Fitting a nanobody to a Methanosphaera PRC-barrel protein

A protein surface that mixes hydrocarbon side chains with charged groups and exposed backbone poses an awkward chemical problem. Covering the hydrocarbon is usually rewarding, but each polar group buried along the way gives up its water and needs a new partner. This nanobody faced such a patch of strands and loops on a PRC-barrel domain-containing protein from an unclassified Methanosphaera.

Target sequence: MKTSKIIGKKVLDCEANEIGKVSDIDIDLKSNVINKVIINTGELSLRKVNYDVTPAMIAQVGDYILLKISNSELSSKKPDENPDVEIVDPSELEEKK

Starting nanobody: QVQLQESGGGLVQPGGSLRLSCAASGFTFSDYAMVWVRQAPEKGLEWVSTIYPDPSFTYYKDSVKGRFTVSRDNAKNTLYLQMNSLKPEDAAQYYCATLKQKSPLPGGYRGQGTQVTVSS

Predicted complex (target, then binder):
């Protein structure tokens, strides 16, 4: 699927809440991987907030991007806080890819 | 026009079982995530379960996990909720819907519901 077809797609959490829309995709062409999908919550929150989701958090891509986790989980934790994640200062994750 | 019609509710004793059905029409059912929500008289609308177009992806409210099973038959445009080990706190009007919150499907994102009553 072309990135132009993915940018602007609505994103739903596993409780079928609308989270926002895909605003960008971070890819590594040399290693042929998608690092993260960037979701803008724009009009759905008081301030513009971006969430980073990994491909592992995505259940399906169709008319919507369907996530495996809830909005509560996404807003309270960073994507790299999965069960085998090392202890890291969460405030620094946005700068440390 | 989107139409959703729930059925299969009724009166059961604590520990009993019910199977709810939701007949869907007016949209491409197999492309949509479907949800079960419920409403008790003193409470707002409560999310119960979600199933994605790929039915291997299912999600449950913690209090029903292990007791309820959501499924779908995309060929019959029908969503199901198997409810086992029913408790008094499960008594509610149950609705199927395409989204938990404001639906992009105008006027038809949930039906009239079906009543589940757990007797005391």
């Amino acid at each position: 699927m072309k990135t132009s077809k993915i940018i602007g797609k609505k994103v739903l959490d596993c409780e079928a809440n609308e989270i926002g829309k895909v605003s960008d995709i971070d890819i590594d062409l040399k290693s042929n991987v998608i690092n993260k999908v960037i979701i803008n919550t724009g009009e759905l929150s008081l301030r513009k907030v971006n969430y980073d989701v990994t491909p592992a958090m995505i259940a399906q891509v169709g008319d919507y991007i369907l996530l495996k986790i809830s909005n509560s989980e996404l807003s309270s934790k960073k994507p790299d806080e999965n069960p085998d994640v090392e202890i890291v200062d969460p405030s620094e994750l946005e700068e440390k890819k | 026009q989107v139409q959703l019609q729930e059925s299969g509710g009724g009166l059961v004793q604590p520990g009993g079982s019910l199977r709810l059905s939701c007949a869907a029409s007016g949209f491409t059912f197999s492309d949509y995530a479907m949800v079960w929500v419920r409403q008790a008289p003193e409470k707002g609308l409560e999310w119960v379960s979600t199933i994605y177009p790929d039915p291997s992806f299912t999600y449950y409210k913690d209090s029903v996990k292990g007791r309820f099973t959501v499924s779908r038959d995309n060929a019959k445009n029908t969503l199901y909720l198997q409810m086992n080990s029913l408790k008094p706190e499960d008594a509610a009007q149950y609705y199927c819907a395409t989204l938990k919150q404001k639906s992009p499907l105008p006027g038809g994102y949930r039906g009239q519901g079906t009543q589940v009553t757990v007797s005391s």

Nothing was measured in a lab: a prediction model supplied the structures, and its scoring of the interface decided each outcome. Every round was built on and compared with the best design so far, called the reference. Residues are numbered sequentially along each chain, not by an antibody scheme, and all swaps were in the binder.

1. The CDR3 swap p.Gln101Gly was predicted to improve binding and became the reference. Glutamine had made no lasting contact, whereas the glycine backbone hydrogen-bonded to target Asp63 and Tyr64. Binder Pro104 also settled against Tyr64. Shedding the side chain probably gave the loop the room or flexibility to bring its main chain up to the target.

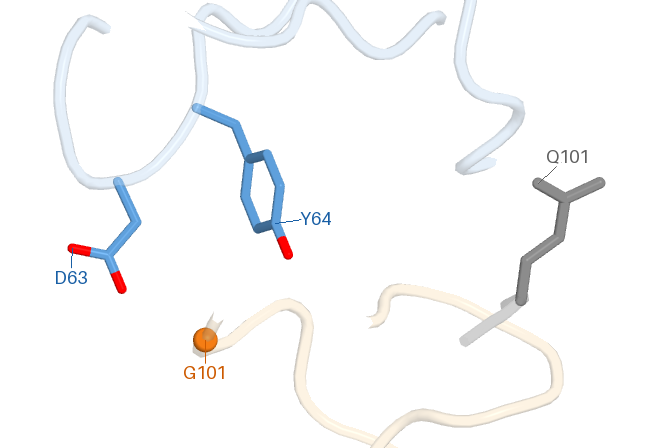
The p.Gln101Gly swap near target Asp63 and Tyr64, with the old binder overlaid on the new pose, the old side chain gray, the new residue orange and target residues blue. Dashes in these pictures mark polar contacts in a single prediction; some don't hold up in repeat predictions, and the text doesn't count them.

2. Together, p.Phe57Tyr in CDR2 and p.Lys102Asp in CDR3 outperformed the reference in silico, and both were carried forward. Tyrosine kept the ring's contact with target Lys68 and added a hydrogen bond to it. Position 102 bonded through its backbone to target Lys10 before and after, though replacing a positive charge with a negative one may have suited that lysine. Either swap could have supplied the gain.

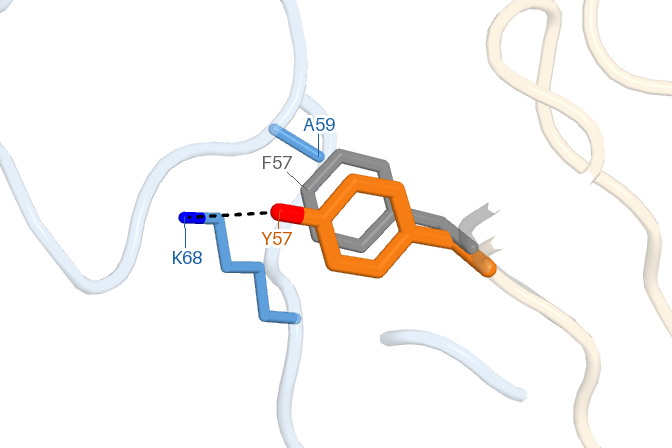
The p.Phe57Tyr swap beside target Ala59 and Lys68.

3. In CDR2, p.Thr50His was computed to be strongly unfavorable. Threonine had hydrogen-bonded to the backbone of target Cys14, and with histidine the model could not place the nanobody reliably. An imidazole ring may have been too large for a spot where a short hydroxyl-bearing side chain had fitted.

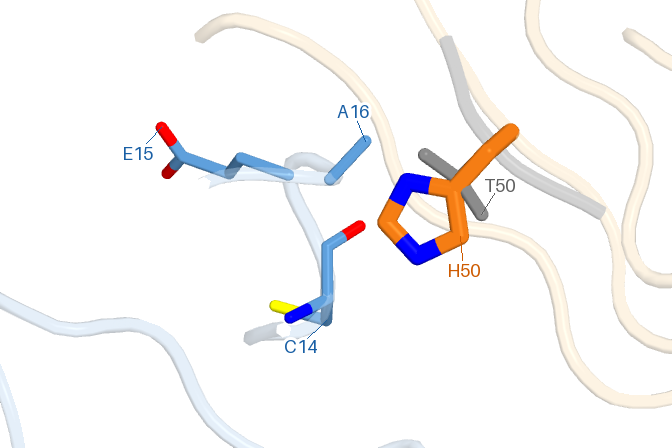
The p.Thr50His variant laid onto the earlier pose, with target Cys14, Glu15 and Ala16.

4. Pairing p.Ala33Ile in CDR1 with p.Pro53Thr in CDR2 gave a design far inferior by the score. Alanine had grazed target Leu66, and proline had rested on target Gln60. No trustworthy arrangement emerged for the variant. Isoleucine might have crowded the interface, but this round could not separate the swaps.

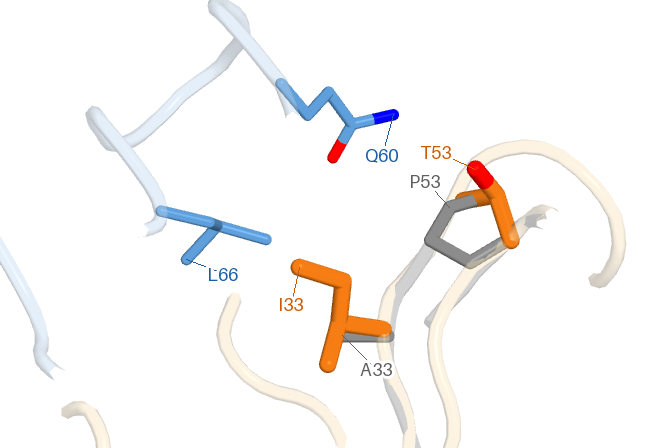
The p.Ala33Ile and p.Pro53Thr variant on the earlier pose, near target Gln60 and Leu66.

5. With p.Tyr32Leu in CDR1 and p.Leu99Thr in CDR3, the nanobody underperformed in silico. Position 32 lost a faint contact with target Asp63. Binder Leu99 had nestled against target Leu12, Ala16 and Tyr64, which the shorter, more polar threonine hardly reached. Hydrogen bonds to target Gln60 and Lys68 also disappeared elsewhere. Poorer coverage of the hydrophobic patch was a plausible contributor.

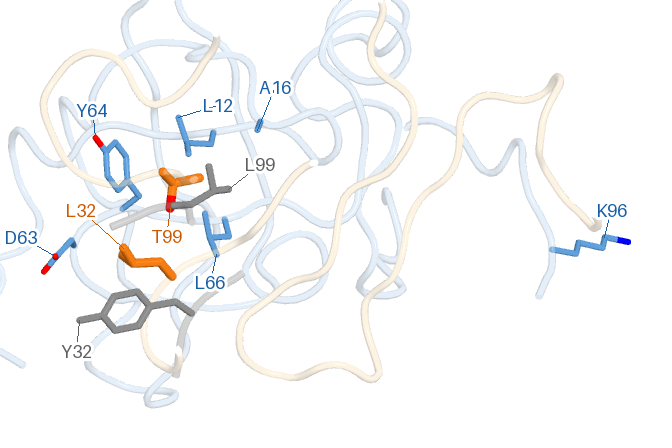
The p.Leu99Thr and p.Tyr32Leu swaps among target Leu12, Ala16, Asp63 and Tyr64.

6. The combination of p.Pro53Tyr in CDR2 and p.Leu105Asp in CDR3 was predicted to impair binding. Tyrosine lay against target Gln60 as proline had, while aspartate gave up leucine's light touch on target Ala16. The backbone of binder residues 101 to 103 lost hydrogen bonds to target Tyr64 and Lys10, suggesting that one or both swaps had unsettled CDR3.

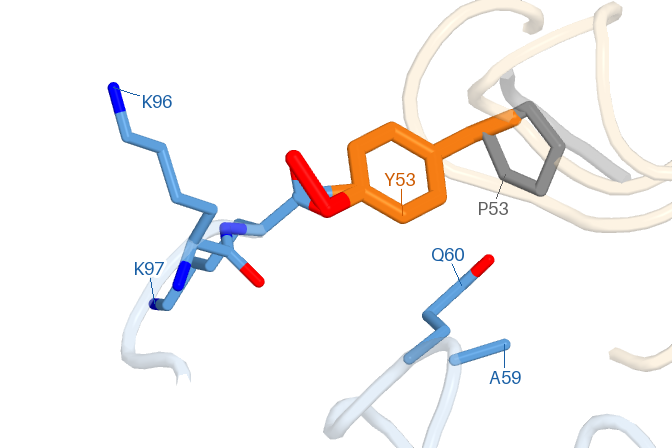
The p.Pro53Tyr swap with target Ala59, Gln60, Lys96 and Lys97.

7. Introducing p.Tyr59Arg in CDR2 with p.Asp102Ser in CDR3 was computed to be highly unfavorable. The tyrosine had leaned on target Cys14 and Lys68 and bonded to the latter's backbone, while the aspartate's main chain had bonded to target Lys10. The variant's placement was too uncertain to read contacts from. Both swaps made the binder more positive near target lysines, which may have compounded the loss of the ring.

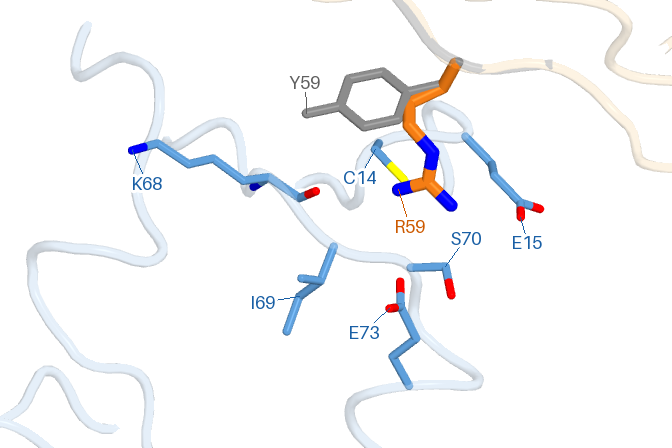
The p.Tyr59Arg swap overlaid on the earlier pose, near target Cys14, Glu15 and Lys68.

8. On its own, p.Gly101Ile underperformed the reference by a wide margin in silico. This CDR3 position kept its backbone hydrogen bond to target Tyr64 but lost the one to Asp63. Binder Leu99 also came away from Tyr64, and binder Tyr57 stopped bonding to target Lys68. A branched side chain probably hindered the close approach that glycine had allowed.

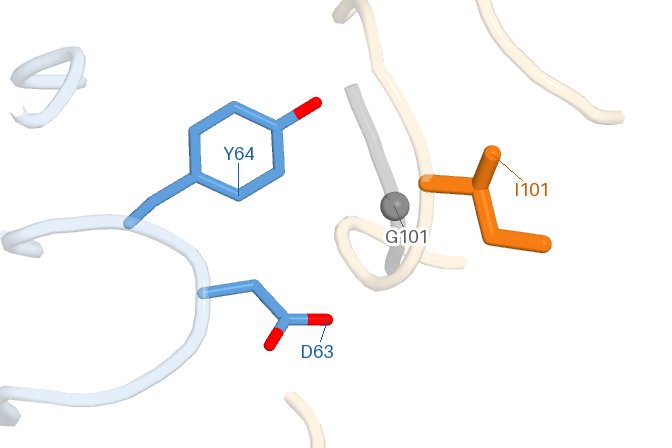
The p.Gly101Ile swap next to target Asp63 and Tyr64.

9. At the same position, p.Gly101Trp was predicted to impair binding severely. Tryptophan only brushed target Tyr64 and made none of glycine's backbone bonds. Nearby, binder Asp102 lost its bond to target Lys10 and Pro104 its contact with Tyr64, and the bond from binder Tyr57 to target Lys68 went too. The large ring apparently displaced the loop without finding a useful surface of its own.

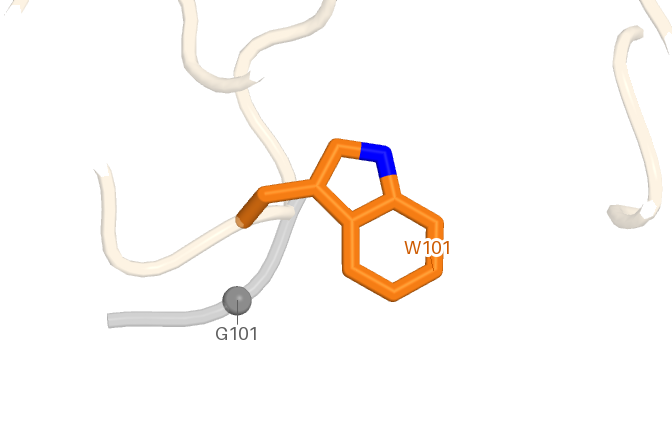
The p.Gly101Trp swap, with the old binder superimposed on the new pose.

10. A variant carrying p.Thr50His in CDR2 and p.Leu99Trp in CDR3 was much inferior by the score. Threonine's bond to target Cys14 and leucine's fit against target Leu12, Ala16 and Tyr64 gave way to a complex that could not be modelled with confidence. Histidine alone had done similar damage in round 3, so the result said little about tryptophan at 99.

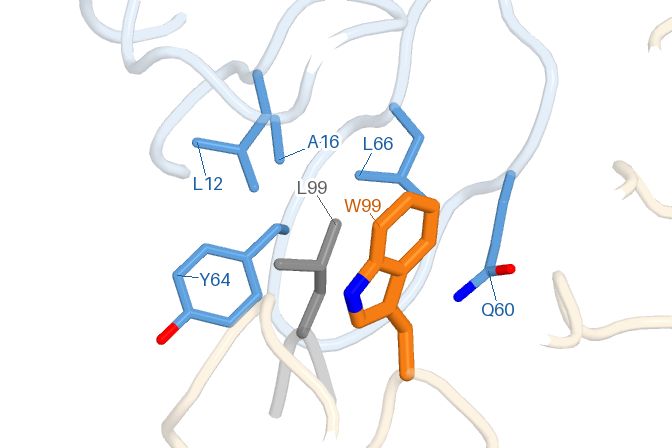
The p.Leu99Trp swap amid target Leu12, Ala16, Tyr64 and Leu66.

11. The swaps p.Tyr52Phe in CDR2 and p.Asp102Ile in CDR3 were jointly computed to be very unfavorable. Tyrosine had covered target Ala59, Leu66 and Leu67 and hydrogen-bonded to the Leu67 backbone, and aspartate's main chain had engaged target Lys10. The model found no dependable binding mode. Removing the hydroxyl, constraining CDR3 with a branched residue, or both could have been responsible.

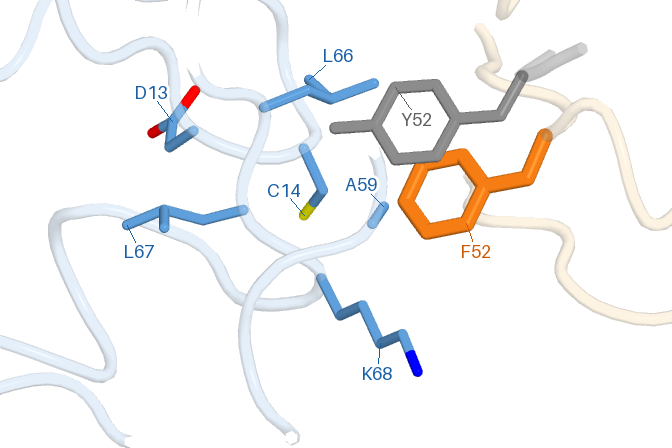
The p.Tyr52Phe swap with target Ala59, Leu66, Leu67 and Lys68.

12. Combining p.Tyr52Met in CDR2 with p.Lys100His in CDR3 was predicted to impair binding greatly. Methionine contacted target Cys14, Ala59 and Leu66 but did not replace the bond to Leu67. Position 100 remained marginal, just skimming target Asp63. Binder Leu99 traded target Leu12 for Leu66, a backbone bond to target Gln60 passed from binder Asp31 to Ala33, and binder Tyr57 lost its hydrogen bond. Hydrophobic contact alone seemed insufficient at 52, although the histidine may have contributed.

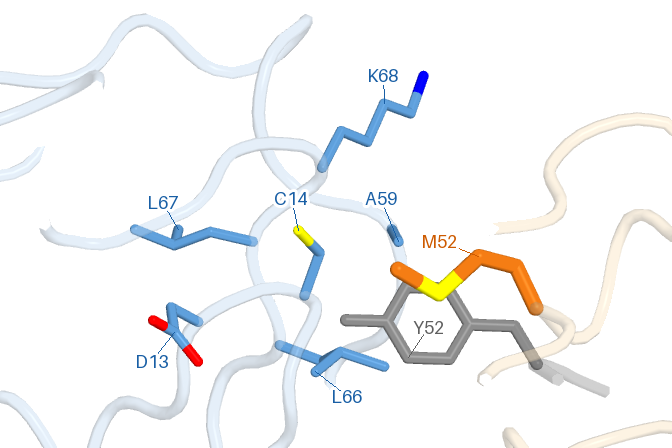
The p.Tyr52Met swap beside target Cys14, Ala59, Leu66 and Leu67.

13. The acidic pair p.Tyr57Asp in CDR2 and p.Leu99Glu in CDR3 underperformed heavily in silico. Tyrosine had both lain along and bonded to target Lys68, and leucine had covered the patch around target Leu12. The new contacts could not be assigned reliably. Burying a carboxylate on that patch would probably be costly, and any attraction between aspartate and Lys68 did not rescue the pair.

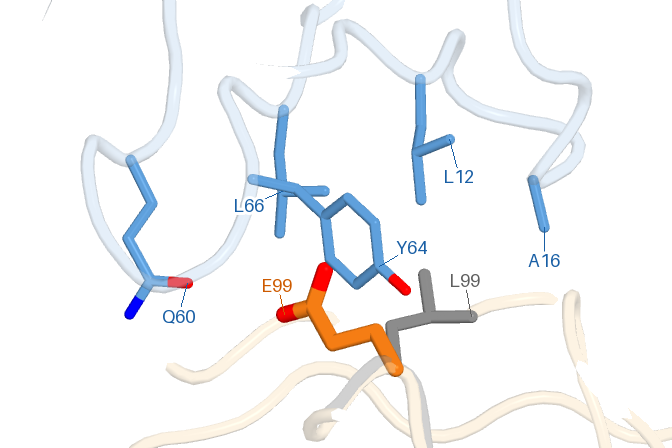
The p.Leu99Glu swap placed on the earlier pose, with target Leu12, Ala16, Tyr64 and Leu66.

14. When p.Tyr52Phe in CDR2 came with p.Gly101His in CDR3, the result was far inferior by the score. Phenylalanine kept its hydrophobic neighbors but lacked the hydroxyl to bond to target Leu67, and histidine lost glycine's hold on target Asp63 and Tyr64. The nanobody shifted, gaining CDR2 contacts with target Cys14, Gln60 and Leu66 while losing hydrogen bonds from its own Asp31, Tyr57 and Tyr59. As in round 11, the hydroxyl's contribution was not isolated.

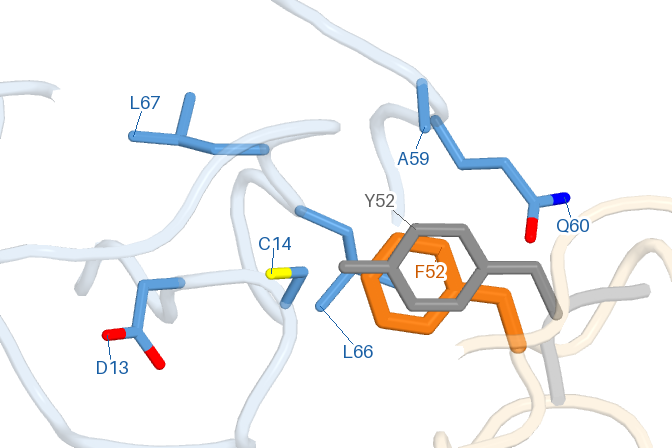
The p.Tyr52Phe swap near target Cys14, Ala59, Gln60, Leu66 and Leu67.

15. The single CDR2 swap p.Pro53Gln was computed to be unfavorable. Glutamine sat against target Gln60 just as proline had, and its amide gained no hydrogen bond there. The contacts did not explain the decline.

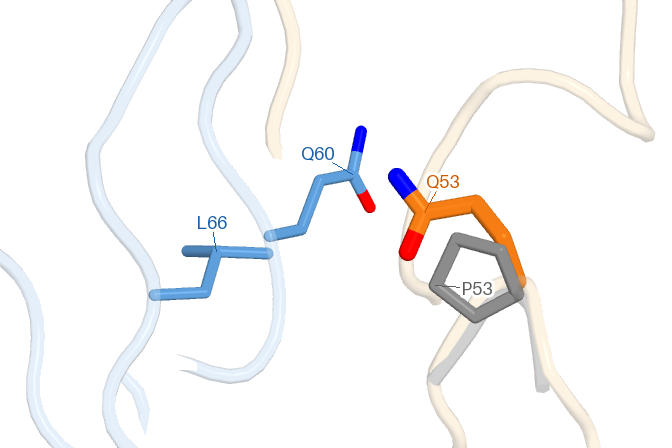
The p.Pro53Gln swap alongside target Gln60 and Leu66.

16. Making p.Asp31Glu in CDR1 together with p.Tyr52Leu in CDR2 was predicted to impair binding sharply. Position 31 retained its backbone bond to target Gln60. Leucine still met target Ala59 and Leu66 but no longer reached Leu67, while binder Tyr57 left target Lys68 and binder Leu99 left target Tyr64. That pattern pointed toward position 52 without ruling out the glutamate.

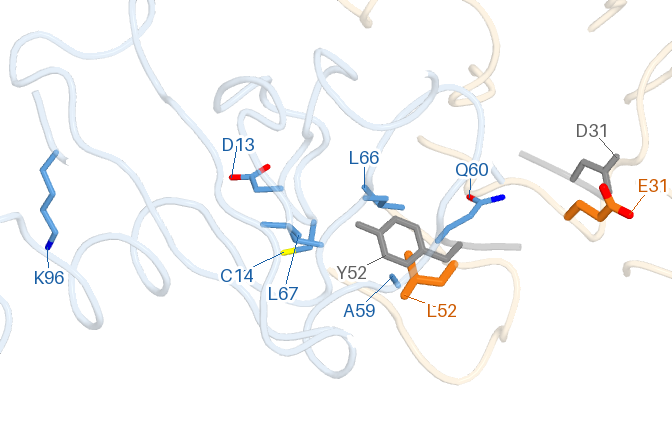
The p.Tyr52Leu and p.Asp31Glu swaps with target Ala59, Gln60, Leu66 and Leu67.

17. The pairing of p.Pro53Ser in CDR2 with p.Leu105Tyr in CDR3 was superior by the score and became the reference. Proline had simply rested on target Gln60, but serine, which offers a backbone NH and a hydroxyl, hydrogen-bonded to it through both main chain and side chain. Tyrosine made fuller contact with target Ala16 than leucine had, and binder Leu99 picked up target Leu66. Both swaps looked useful, though their shares of the gain were unknown.

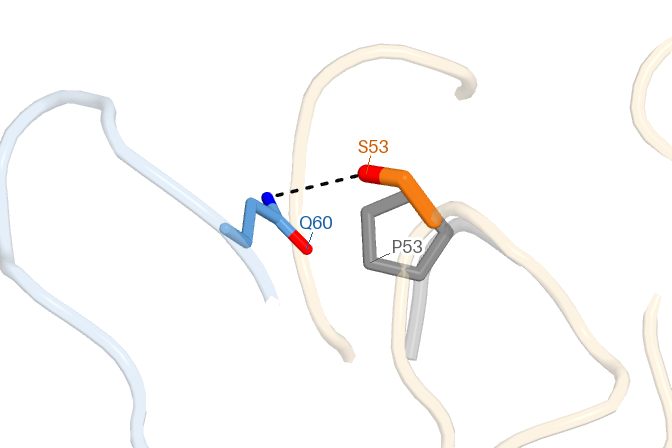
The p.Pro53Ser swap beside target Gln60.

18. The conservative swap p.Ser53Thr was computed to be about neutral, so serine stayed. Threonine preserved the hydrogen bonds to target Gln60 and added some packing, while binder Asp31 lost its backbone bond to that residue. A small hydroxyl-bearing residue seemed to suit this CDR2 position either way. This also cast suspicion on binder Ile33 in round 4, although the background had since changed.

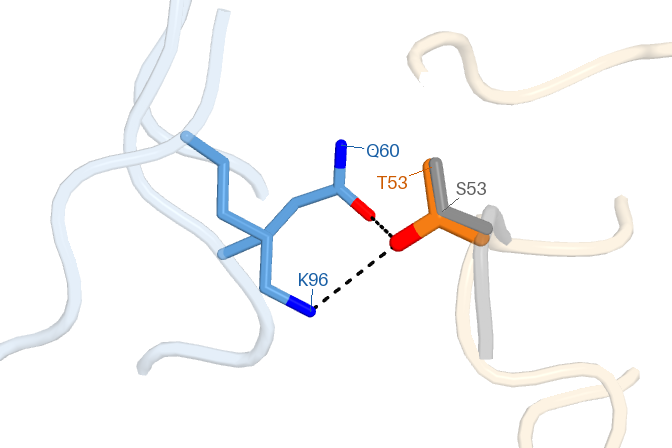
The p.Ser53Thr swap near target Gln60 and Lys96, with the old binder laid onto the new pose.

19. In CDR2, p.Tyr59Phe roughly matched the reference in silico and was not adopted. The ring still lay against target Cys14 and Lys68, without the bond to the Lys68 backbone. Binder Tyr57 gained contact with target Ala59, and binder Leu99 lost target Leu66. At this position the hydroxyl appeared dispensable.

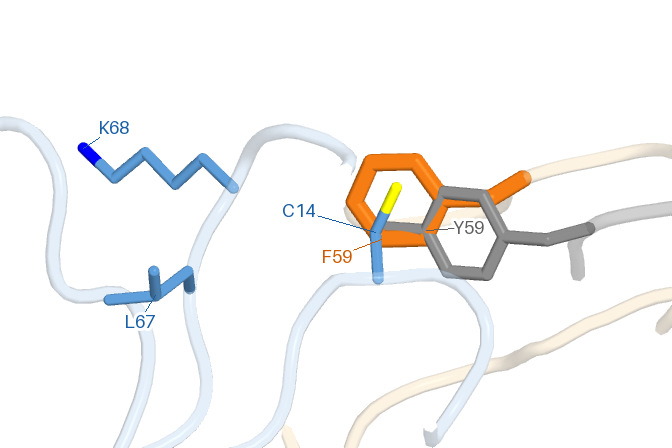
The p.Tyr59Phe swap with target Cys14, Leu67 and Lys68.

The best design overall came from round 17 and carried p.Pro53Ser, p.Phe57Tyr, p.Gln101Gly, p.Lys102Asp and p.Leu105Tyr. It far outperformed the starting nanobody in silico, and its interface was predicted with moderate confidence.

Final nanobody: QVQLQESGGGLVQPGGSLRLSCAASGFTFSDYAMVWVRQAPEKGLEWVSTIYSDPSYTYYKDSVKGRFTVSRDNAKNTLYLQMNSLKPEDAAQYYCATLKGDSPYPGGYRGQGTQVTVSS

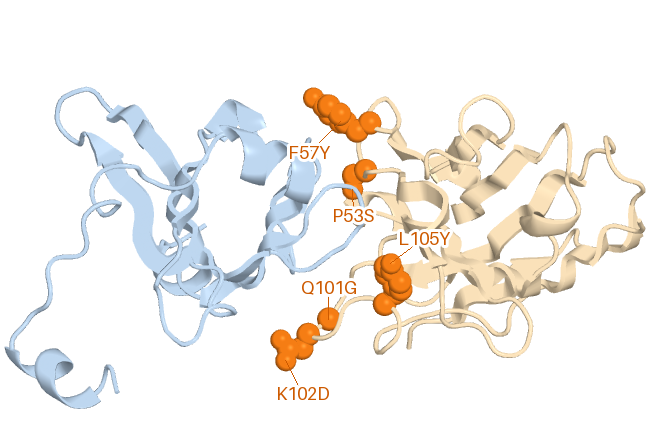
The whole final complex, with the target pale blue, the binder pale orange and side chains that differ from the start as orange spheres.

Against this target, the predictions favored a CDR3 that could lay the backbone of residues 101 to 103 against target Lys10, Asp63 and Tyr64. Glycine at 101 had the clearest support, beating glutamine, isoleucine and tryptophan in single swaps. Around that stretch, binder Leu99, Pro104 and Tyr105 covered the hydrophobic surface formed by target Leu12, Ala16, Tyr64 and Leu66. Aspartate at 102 and tyrosine at 105 were favored only as members of pairs.

In CDR2, the predictions favored threonine at 50 for the target Cys14 backbone, serine or threonine at 53 for target Gln60, and tyrosines at 52 and 57, which combined ring contact with hydrogen bonds to target Leu67 and Lys68 respectively. Either tyrosine or phenylalanine served at 59. The backbone of binder Asp31 on target Gln60, and framework Trp47 on target Glu15, completed the modelled interface.

The predictions argued against bulk at binder position 101, histidine at 50 and glutamine at 53. Less directly, because the evidence came from paired swaps, they discouraged replacing Tyr52, enlarging Ala33, making 99 polar, or putting aspartate at 57 or 105 or arginine at 59. They favored small residues where the binder met the target's polar groups at close range, with leucine and aromatic rings covering the hydrocarbon alongside.